Engineer: A glutamate juts from a helix of adenosylmethionine decarboxylase from Pseudomonadota, one turn from an arginine. That enzyme is our target, and the binder is a nanobody, numbered sequentially along the chain.

The target sequence: MDGLHLCAEWHDCAATALLRDRDTLREAGVRAAREAGLSVVGEVFHAFPEPGGVTGVVLLAESHLALHTWPELAAVTLDVYVCNRSGDHSRQARQVLATLRAMLSPARVEEREIMRGALGRPPAVPPASPA

The starting binder: EVQLVESGGGLVQAGGSLRLFCAASGFDYDDVLNAWLRQAPGKRREWVALIFDEGSTFYAKSVKDRFTISRDNAKNTVSLQMNSLKPEDTAIYFCAKFSISGGKTYESWGQGTQVTVSS

Predicted complex (target, then binder):
């Protein structure tokens, strides 16, 4: 089973104080992952001086959650990757995304998912080369 | 379709308490996470509290240790106990639901209940 990589761009977030709050974002990311049933193995979060954005990562046994806030734009960029090598964690990844989206309350949401990490399997049909 | 109805709002003096209730009606078998949000006059709607399906809770910094979200799965209700109320807590309070499989921030909203905290 391929890993699932969820990529999000959240715009016009109503939770403006949260966008600057490193410690609350760290706790939210770690708790969202744990409550979803993912194994957290570490985290690193950093707060920038004015305008006060936060960048952070929660390390998972099966990949990561990463985020960056842009308080001057009321925006967040975020991704959740679960490699799915030990089992299917896609539901848990979607729960982490949904939880953080609820907390940050974006007015406009752009999200993509990418299937990746087919490691140790025979290659499928090669991608077509440009003619 | 899930319908949400908030109740329990009113006028209270600063330092007082209120308990809000959110009753769900209609058919709802999904894994659903509940949130309380609020909107003060001239302000944007902001997240207040969230309860996970298994009962764990998480709170906005401005209400932590004063508000308690709880859920009664048998009655399909969610409540918000609000203690040590401040004039800054004056807002329309909304109950919302979201599911893990949804692509929306919140799937359903109630009509809201007014909380007014006088000084």
């Amino acid at each position: 089973m391929d890993g699932l990589h969820l990529c999000a761009e959240w715009h016009d977030c109503a939770a403006t104080a949260l966008l600057r709050d490193r410690d609350t974002l760290r706790e939210a990311g770690v708790r969202a992952a744990r409550e979803a049933g993912l194994s957290v193995v570490g985290e690193v979060f950093h707060a920038f001086p004015e305008p006060g954005g936060v960048t952070g990562v929660v390390l998972l046994a099966e990949s990561h959650l990463a985020l960056h806030t842009w308080p001057e734009l009321a925006a967040v960029t975020l991704d959740v990757y679960v490699c799915n090598r030990s089992g299917d964690h896609s539901r848990q990844a979607r729960q982490v995304l949904a939880t953080l989206r609820a907390m940050l309350s974006p007015a406009r949401v752009e999200e993509r998912e990418i299937m990746r990490g087919a490691l140790g399997r025979p290659p499928a049909v090669p991608p077509a080369s440009p003619a | 379709e899930v319908q949400l109805v908030e109740s329990g709002g009113g006028l209270v003096q600063a330092g007082g308490s209120l308990r809000l209730f959110c009753a769900a009606s209609g058919f709802d078998y999904d894994d659903v996470l509940n949130a309380w949000l609020r909107q003060a006059p001239g302000k944007r709607r902001e997240w207040v509290a969230l309860i996970f399906d298994e009962g764990s809770t998480f709170y906005a910094k401005s209400v932590k240790d004063r508000f308690t979200i709880s859920r009664d799965n048998a009655k399909n209700t969610v409540s918000l106990q609000m203690n040590s109320l401040k004039p800054e807590d004056t807002a329309i309070y909304f109950c919302a639901k979201f599911s893990i499989s949804g692509g929306k921030t919140y799937e359903s909203w109630g009509q809201g209940t007014q909380v007014t905290v006088s000084s």

Analyst: All structures and outcomes here are computed, and none has been measured.

Engineer: The first step is E54->S/S56->T, in CDR2. Binder E54 lies near that glutamate, target E35, while S56 hydrogen-bonds to it and rests against it. Does this make a better binder?

Analyst: Yes, a far better one by prediction, and it becomes the incumbent. S54 and T56 both hydrogen-bond to target E35. Replacing a repelling charge with a hydroxyl probably helps, though the two changes are not separated.

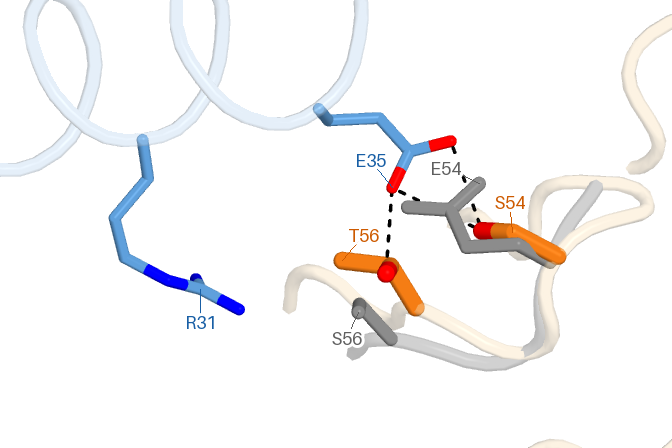
E54->S/S56->T beside target R31 and E35, with old side chains gray, new ones orange and target residues blue. Here and below, any dashes link polar atoms that lie close in one sampled model; some don't hold up in repeat predictions, and the text doesn't count them.

Engineer: In CDR3, F98->R/I100->P replaces a ring touching target A102 and an isoleucine touching target R94 and Q95. Claim: it beats the incumbent. Agree or disagree?

Analyst: Disagree; predicted binding is far worse, with no reliable placement on the target. Arginine brings charge to a nonpolar contact and proline constrains the loop, so either could be responsible.

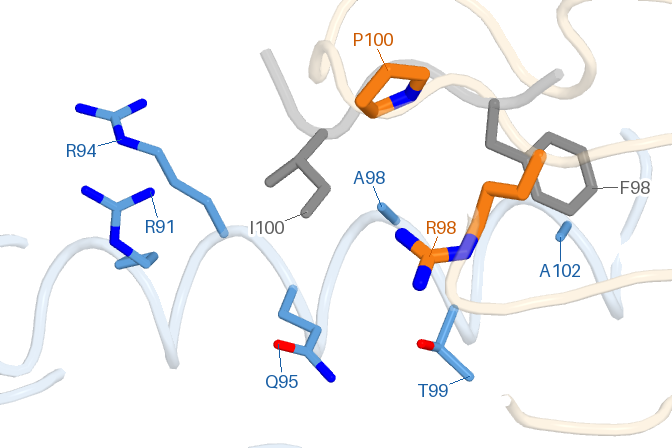
F98->R/I100->P with target R94, Q95, A98 and A102.

Engineer: Binder L33 grazes target A98 and T99, and T56 bonds to target E35. Is L33->N/T56->L bad news for binding?

Analyst: Neither good nor bad in the prediction, so the incumbent stays. N33 has no steady partner. L56 still leans on target E35, but both hydrogen bonds to that glutamate go. New packing by binder L50 and I100 may compensate.

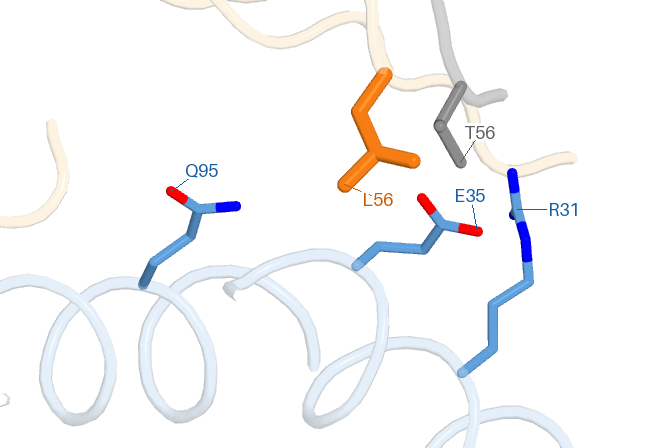
T56->L with target R31, E35 and Q95.

Engineer: Binder D30 makes a backbone hydrogen bond to target R91, and I100 lies against target R94 and Q95. Is D30->A/I100->Y an improvement?

Analyst: No, it is a predicted setback. A30 loses hold of the target, and Y100 keeps only target Q95. Both positions give up a contact, so neither takes the blame alone.

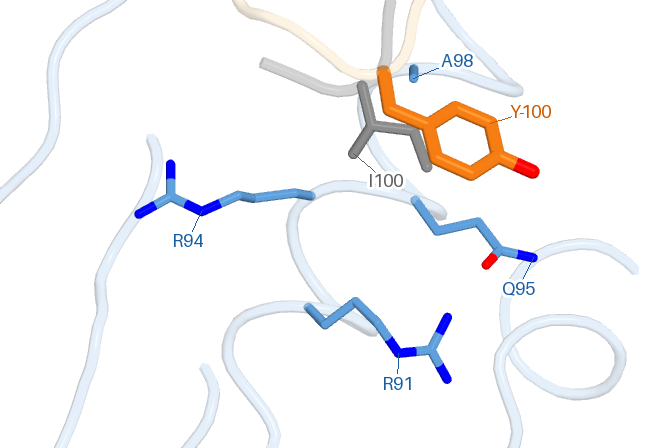
I100->Y with target R91, R94, Q95 and A98.

Engineer: D30->N/F58->R alters that same aspartate and a CDR2 ring nestled among target R31, A32, T99 and M103. Does it make a better binder?

Analyst: No, a far worse one is predicted, and no convincing complex emerges. The new arginine would put positive charge beside target R31, in a largely nonpolar patch. That seems costly, although N30 may contribute.

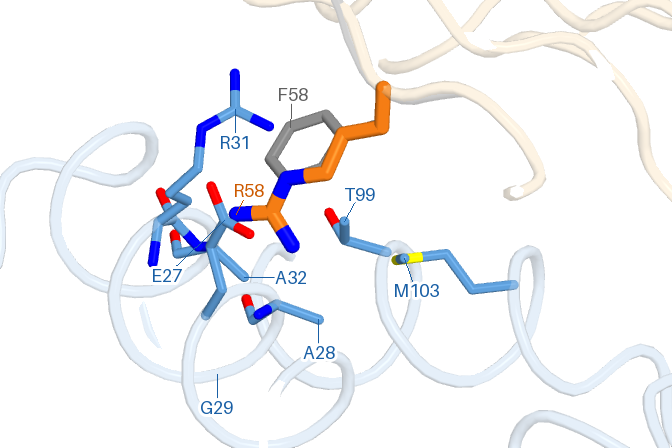
F58->R laid onto the earlier design's pose, with target R31, A32, T99 and M103.

Engineer: Take T57->E/F58->N. The backbone of binder T57 hydrogen-bonds to target R31, and F58 fills the patch just described. Claim: this variant binds better. Agree or disagree?

Analyst: Disagree; it is expected to bind far worse. E57 has no stable contact. N58 touches and hydrogen-bonds to target R31 but leaves target A32, T99 and M103 behind. A small polar group probably cannot replace a ring spanning two helices.

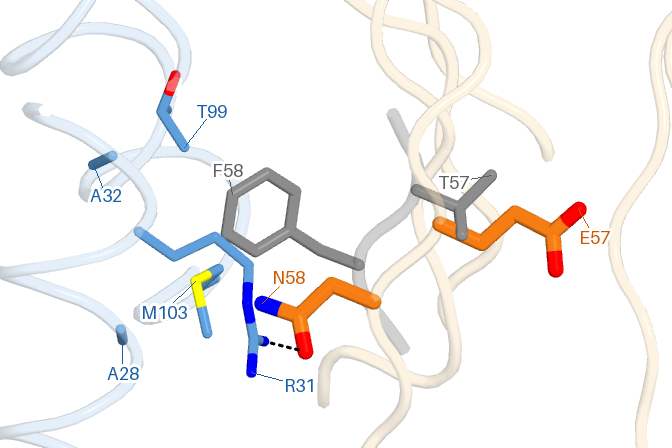
T57->E/F58->N with target R31, A32, T99 and M103.

Engineer: Is L33->I/F58->G bad news? Binder L33 only brushes target A98 and T99, whereas F58 reaches from target R31 to M103.

Analyst: Yes, modelled binding is far worse, with no dependable pose. Glycine removes the side chain entirely, which plausibly matters more than exchanging leucine for its isomer.

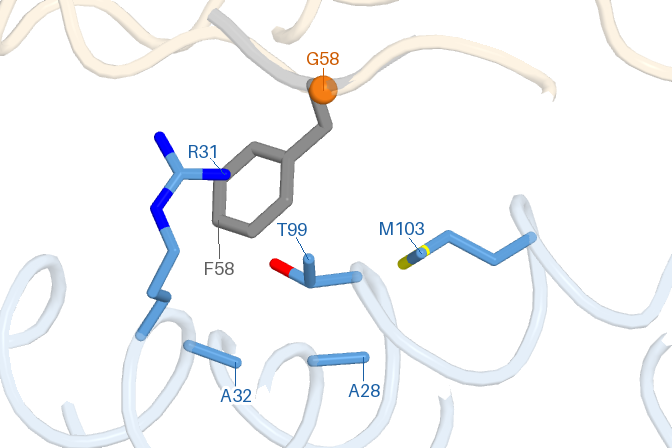
F58->G laid onto the earlier design's pose, with target R31, A32, T99 and M103.

Engineer: Binder S54 hydrogen-bonds to target E35, and G103 in CDR3 skims target R101, V109 and E111. Is S54->K/G103->I an improvement on the incumbent?

Analyst: No, it is predicted to be on par, and is not kept. The binder shifts, K54 bonds to the backbone of target E35, and I103 meets target R94 through packing and a backbone hydrogen bond. Binder W47, F52 and F58 each lose some packing, perhaps cancelling the gains.

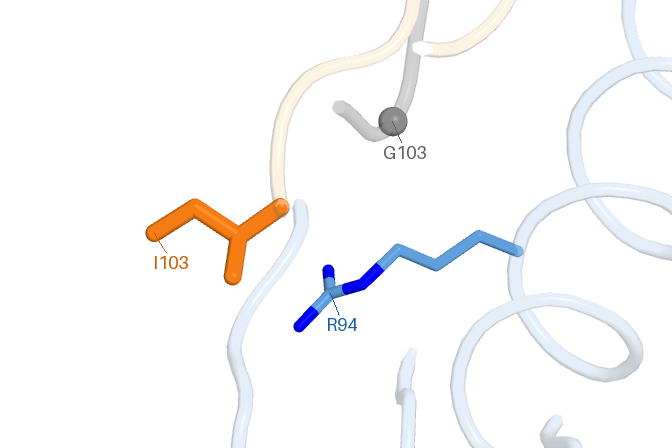
G103->I beside target R94, with the old binder laid onto the new pose.

Engineer: Binder D31 forms a salt bridge with target R91, and I100 touches target R94 and Q95. Does D31->R/I100->W make a better binder?

Analyst: No, a worse one, as computed. The binder's new arginine finds no steady partner, and W100 lies on target R91 and Q95, leaving R94. Reversing a charge near target R91 could hurt, as could the bulky ring.

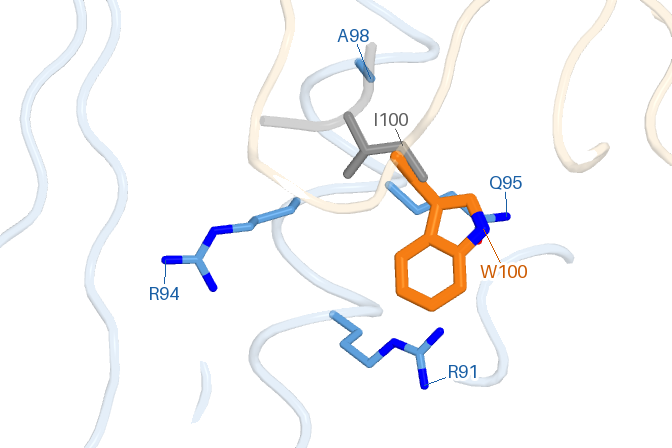
I100->W with target R91, R94, Q95 and A98.

Engineer: F58->D/F98->M replaces two rings, the first on the patch around target R31 and M103, the second on target A102. Claim: it binds better. Agree or disagree?

Analyst: Disagree; predicted binding is worse. M98 keeps its contact with target A102. D58 forms a salt bridge with target R31, but the ring's packing disappears, along with the backbone bond from binder T57. Pairing charges apparently does not repay those losses.

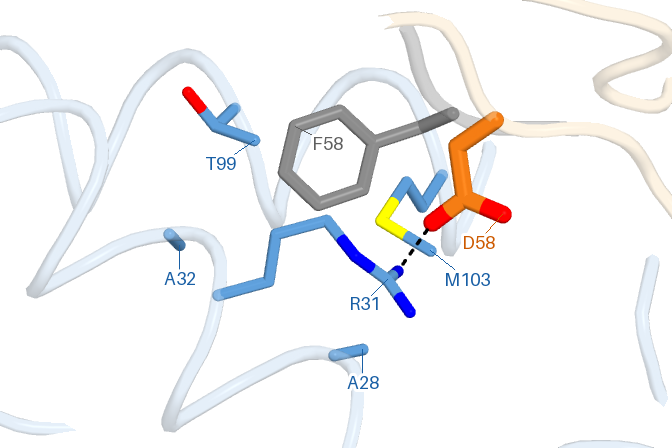
F58->D with target R31, A32, T99 and M103.

Engineer: Binder S54 and T56 both hydrogen-bond to target E35, and T56 also presses against it. Is S54->D/T56->S bad news?

Analyst: Yes, the predicted loss is large. S56 keeps the hydrogen bond without the packing, and D54 puts a negative charge next to target E35. This nearly recreates the starting arrangement, strengthening the inference that an acid at binder position 54 is repelled.

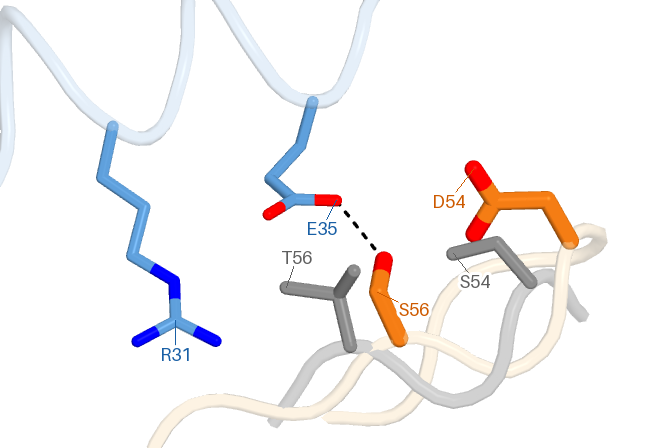
S54->D/T56->S with target R31 and E35.

Engineer: Binder L50 just reaches target T99, while F52 lies across target E35, Q95 and T99. Is L50->R/F52->N an improvement?

Analyst: No, it is a large predicted setback, leaving no trustworthy pose to inspect. Putting charged and polar groups in place of two hydrophobic ones probably disrupts packing in the middle of the interface.

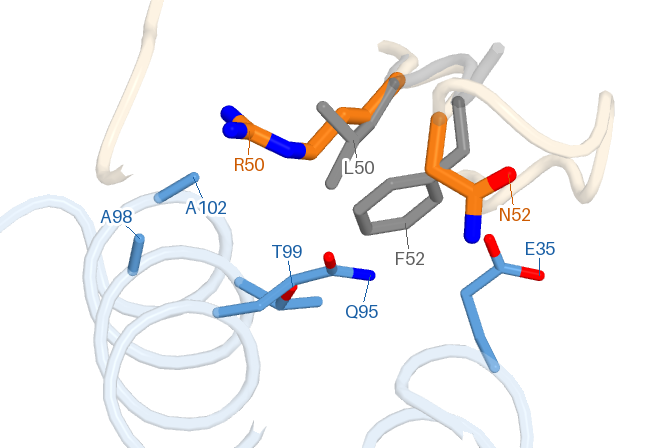
L50->R/F52->N laid onto the earlier design's pose, with target E35, Q95, T99 and A102.

Engineer: Binder D31 pairs with target R91, and E107 in CDR3 has no consistent target contact. Does D31->V/E107->I make a better binder?

Analyst: Yes, it does in the prediction. The new incumbent carries both changes along with S54 and T56. V31 only grazes target R91, and I107 target R101, but the pose shifts: binder D30 takes over the salt bridge to target R91, and binder V32 meets target Q95. Some aromatic packing is lost. The benefit may be indirect, since the new side chains' own contacts do not explain it.

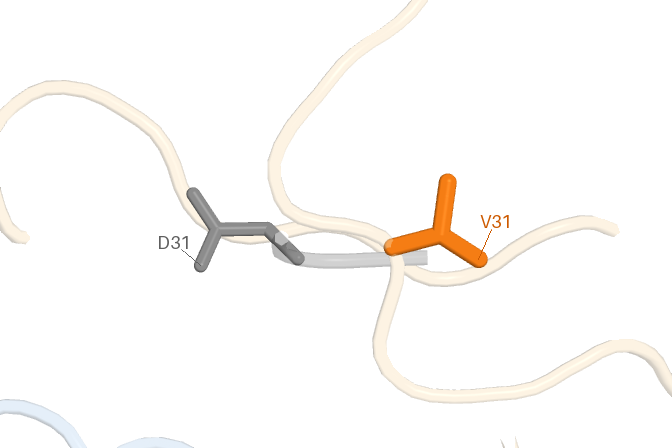
D31->V, with the old binder laid onto the new pose.

Engineer: In this incumbent, L50 rests on target M103, and I100 on target R91, R94 and Q95. Claim: L50->V/I100->T binds better. Agree or disagree?

Analyst: Disagree; it is modelled as far worse, without a credible bound arrangement. Both side chains shrink and one turns polar, so they may no longer fill the space against the target helix.

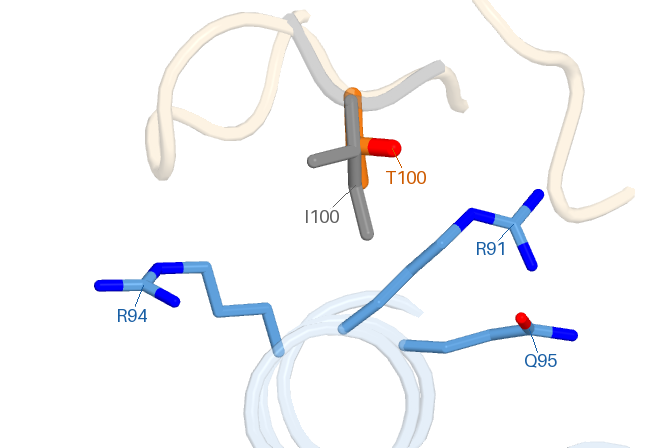
I100->T with target R91, R94 and Q95.

Engineer: Binder F58 now contacts target E27, A28, R31 and M103, and F98 contacts target R101 and A102. Is F58->I/F98->V bad news?

Analyst: Neither good nor bad; predicted binding is about equal, and the incumbent stands. I58 holds target A28 and R31, while V98 only skims target A98 and A102. Binder W47 gains packing on target L18 and T24, though binder K61 loses its salt bridge to target D21. A sizeable hydrophobic side chain can apparently stand in for the ring at 58, at least in this combination.

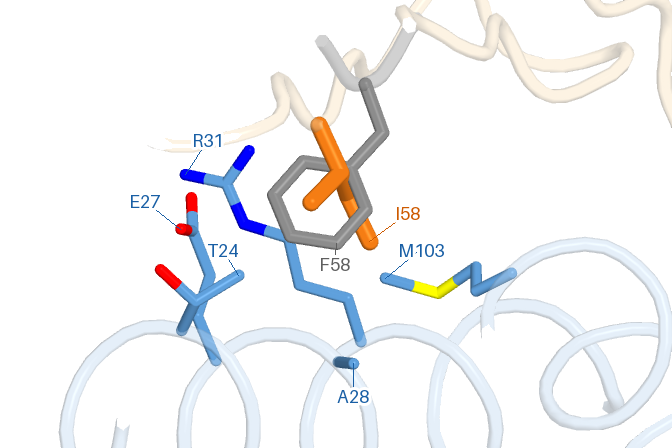
F58->I with target T24, E27, A28, R31 and M103.

Engineer: Binder I100 sits against target R91, R94 and Q95, and T105 against target A98. Is I100->W/T105->G an improvement?

Analyst: No, computed binding falls sharply, and the binder's placement is uncertain. Tryptophan may crowd the helix, while glycine removes a contact and may loosen CDR3. Every aromatic tried at 100 accompanies a loss, though always with a second change.

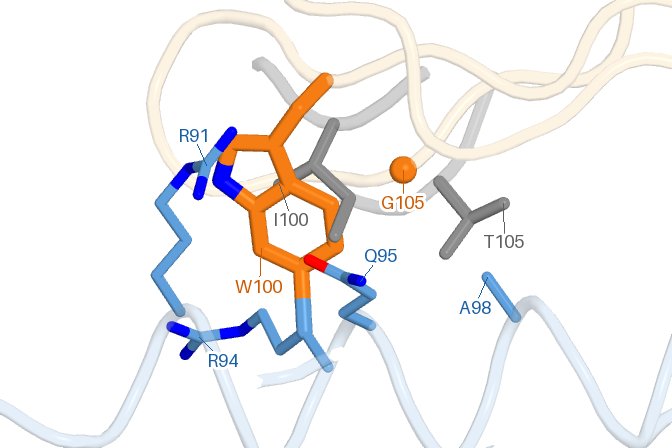
I100->W/T105->G with target R91, R94, Q95 and A98.

Engineer: Binder L50 and F58 both touch target M103, with F58 also reaching target E27, A28 and R31. Does L50->F/F58->V make a better binder?

Analyst: No, a far worse one is predicted, with no well-defined complex. Both positions stay hydrophobic, so shape is the likely problem: a ring may be too large at 50, or valine too small at 58.

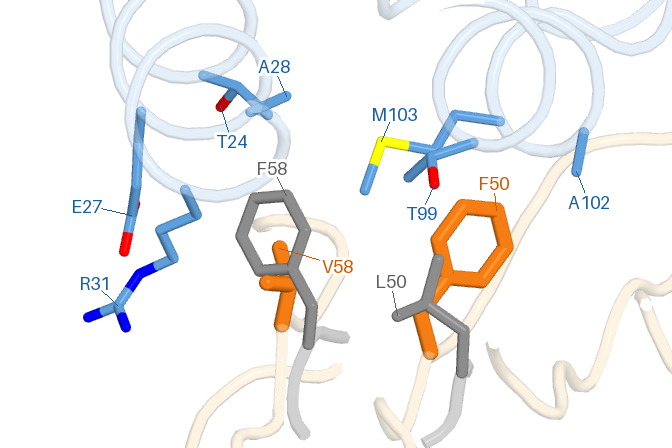
L50->F/F58->V with target E27, A28, R31 and M103.

Engineer: Which design is best overall?

Analyst: The incumbent carrying D31->V/E54->S/S56->T/E107->I. Its interface is confidently modelled, and it is predicted to bind far better than the start.

Its sequence: EVQLVESGGGLVQAGGSLRLFCAASGFDYDVVLNAWLRQAPGKRREWVALIFDSGTTFYAKSVKDRFTISRDNAKNTVSLQMNSLKPEDTAIYFCAKFSISGGKTYISWGQGTQVTVSS

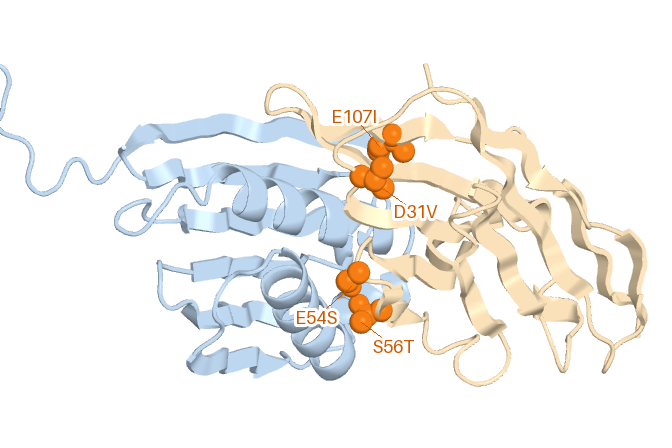
The whole final complex, with the target pale blue, the binder pale orange and side chains that differ from the start as orange spheres.

Engineer: What does this target want from a binder?

Analyst: The predictions favor a fitted hydrophobic surface across two helices. Binder F58 covers target A28, R31 and M103, with W47 and L50 also meeting that methionine. Binder F52 and L33 cover target T99, F98 meets target A102, and I100 lies along target R91, R94 and Q95. Phenylalanine or isoleucine appears to suit 58, leucine 50, and isoleucine 100.

Around that surface, they favor complementary polar groups: small hydroxyl side chains at binder 54 and 56 for target E35, an acid in CDR1 for target R91, and the backbone bond from binder T57 to target R31. Lysine at 54 and leucine at 56 appear tolerated.

They disfavor an acid at 54, glycine or polar and charged residues at 58, large rings at 100, and arginine at 50 or 98. Because the changes come in pairs, each preference for a single position remains an inference.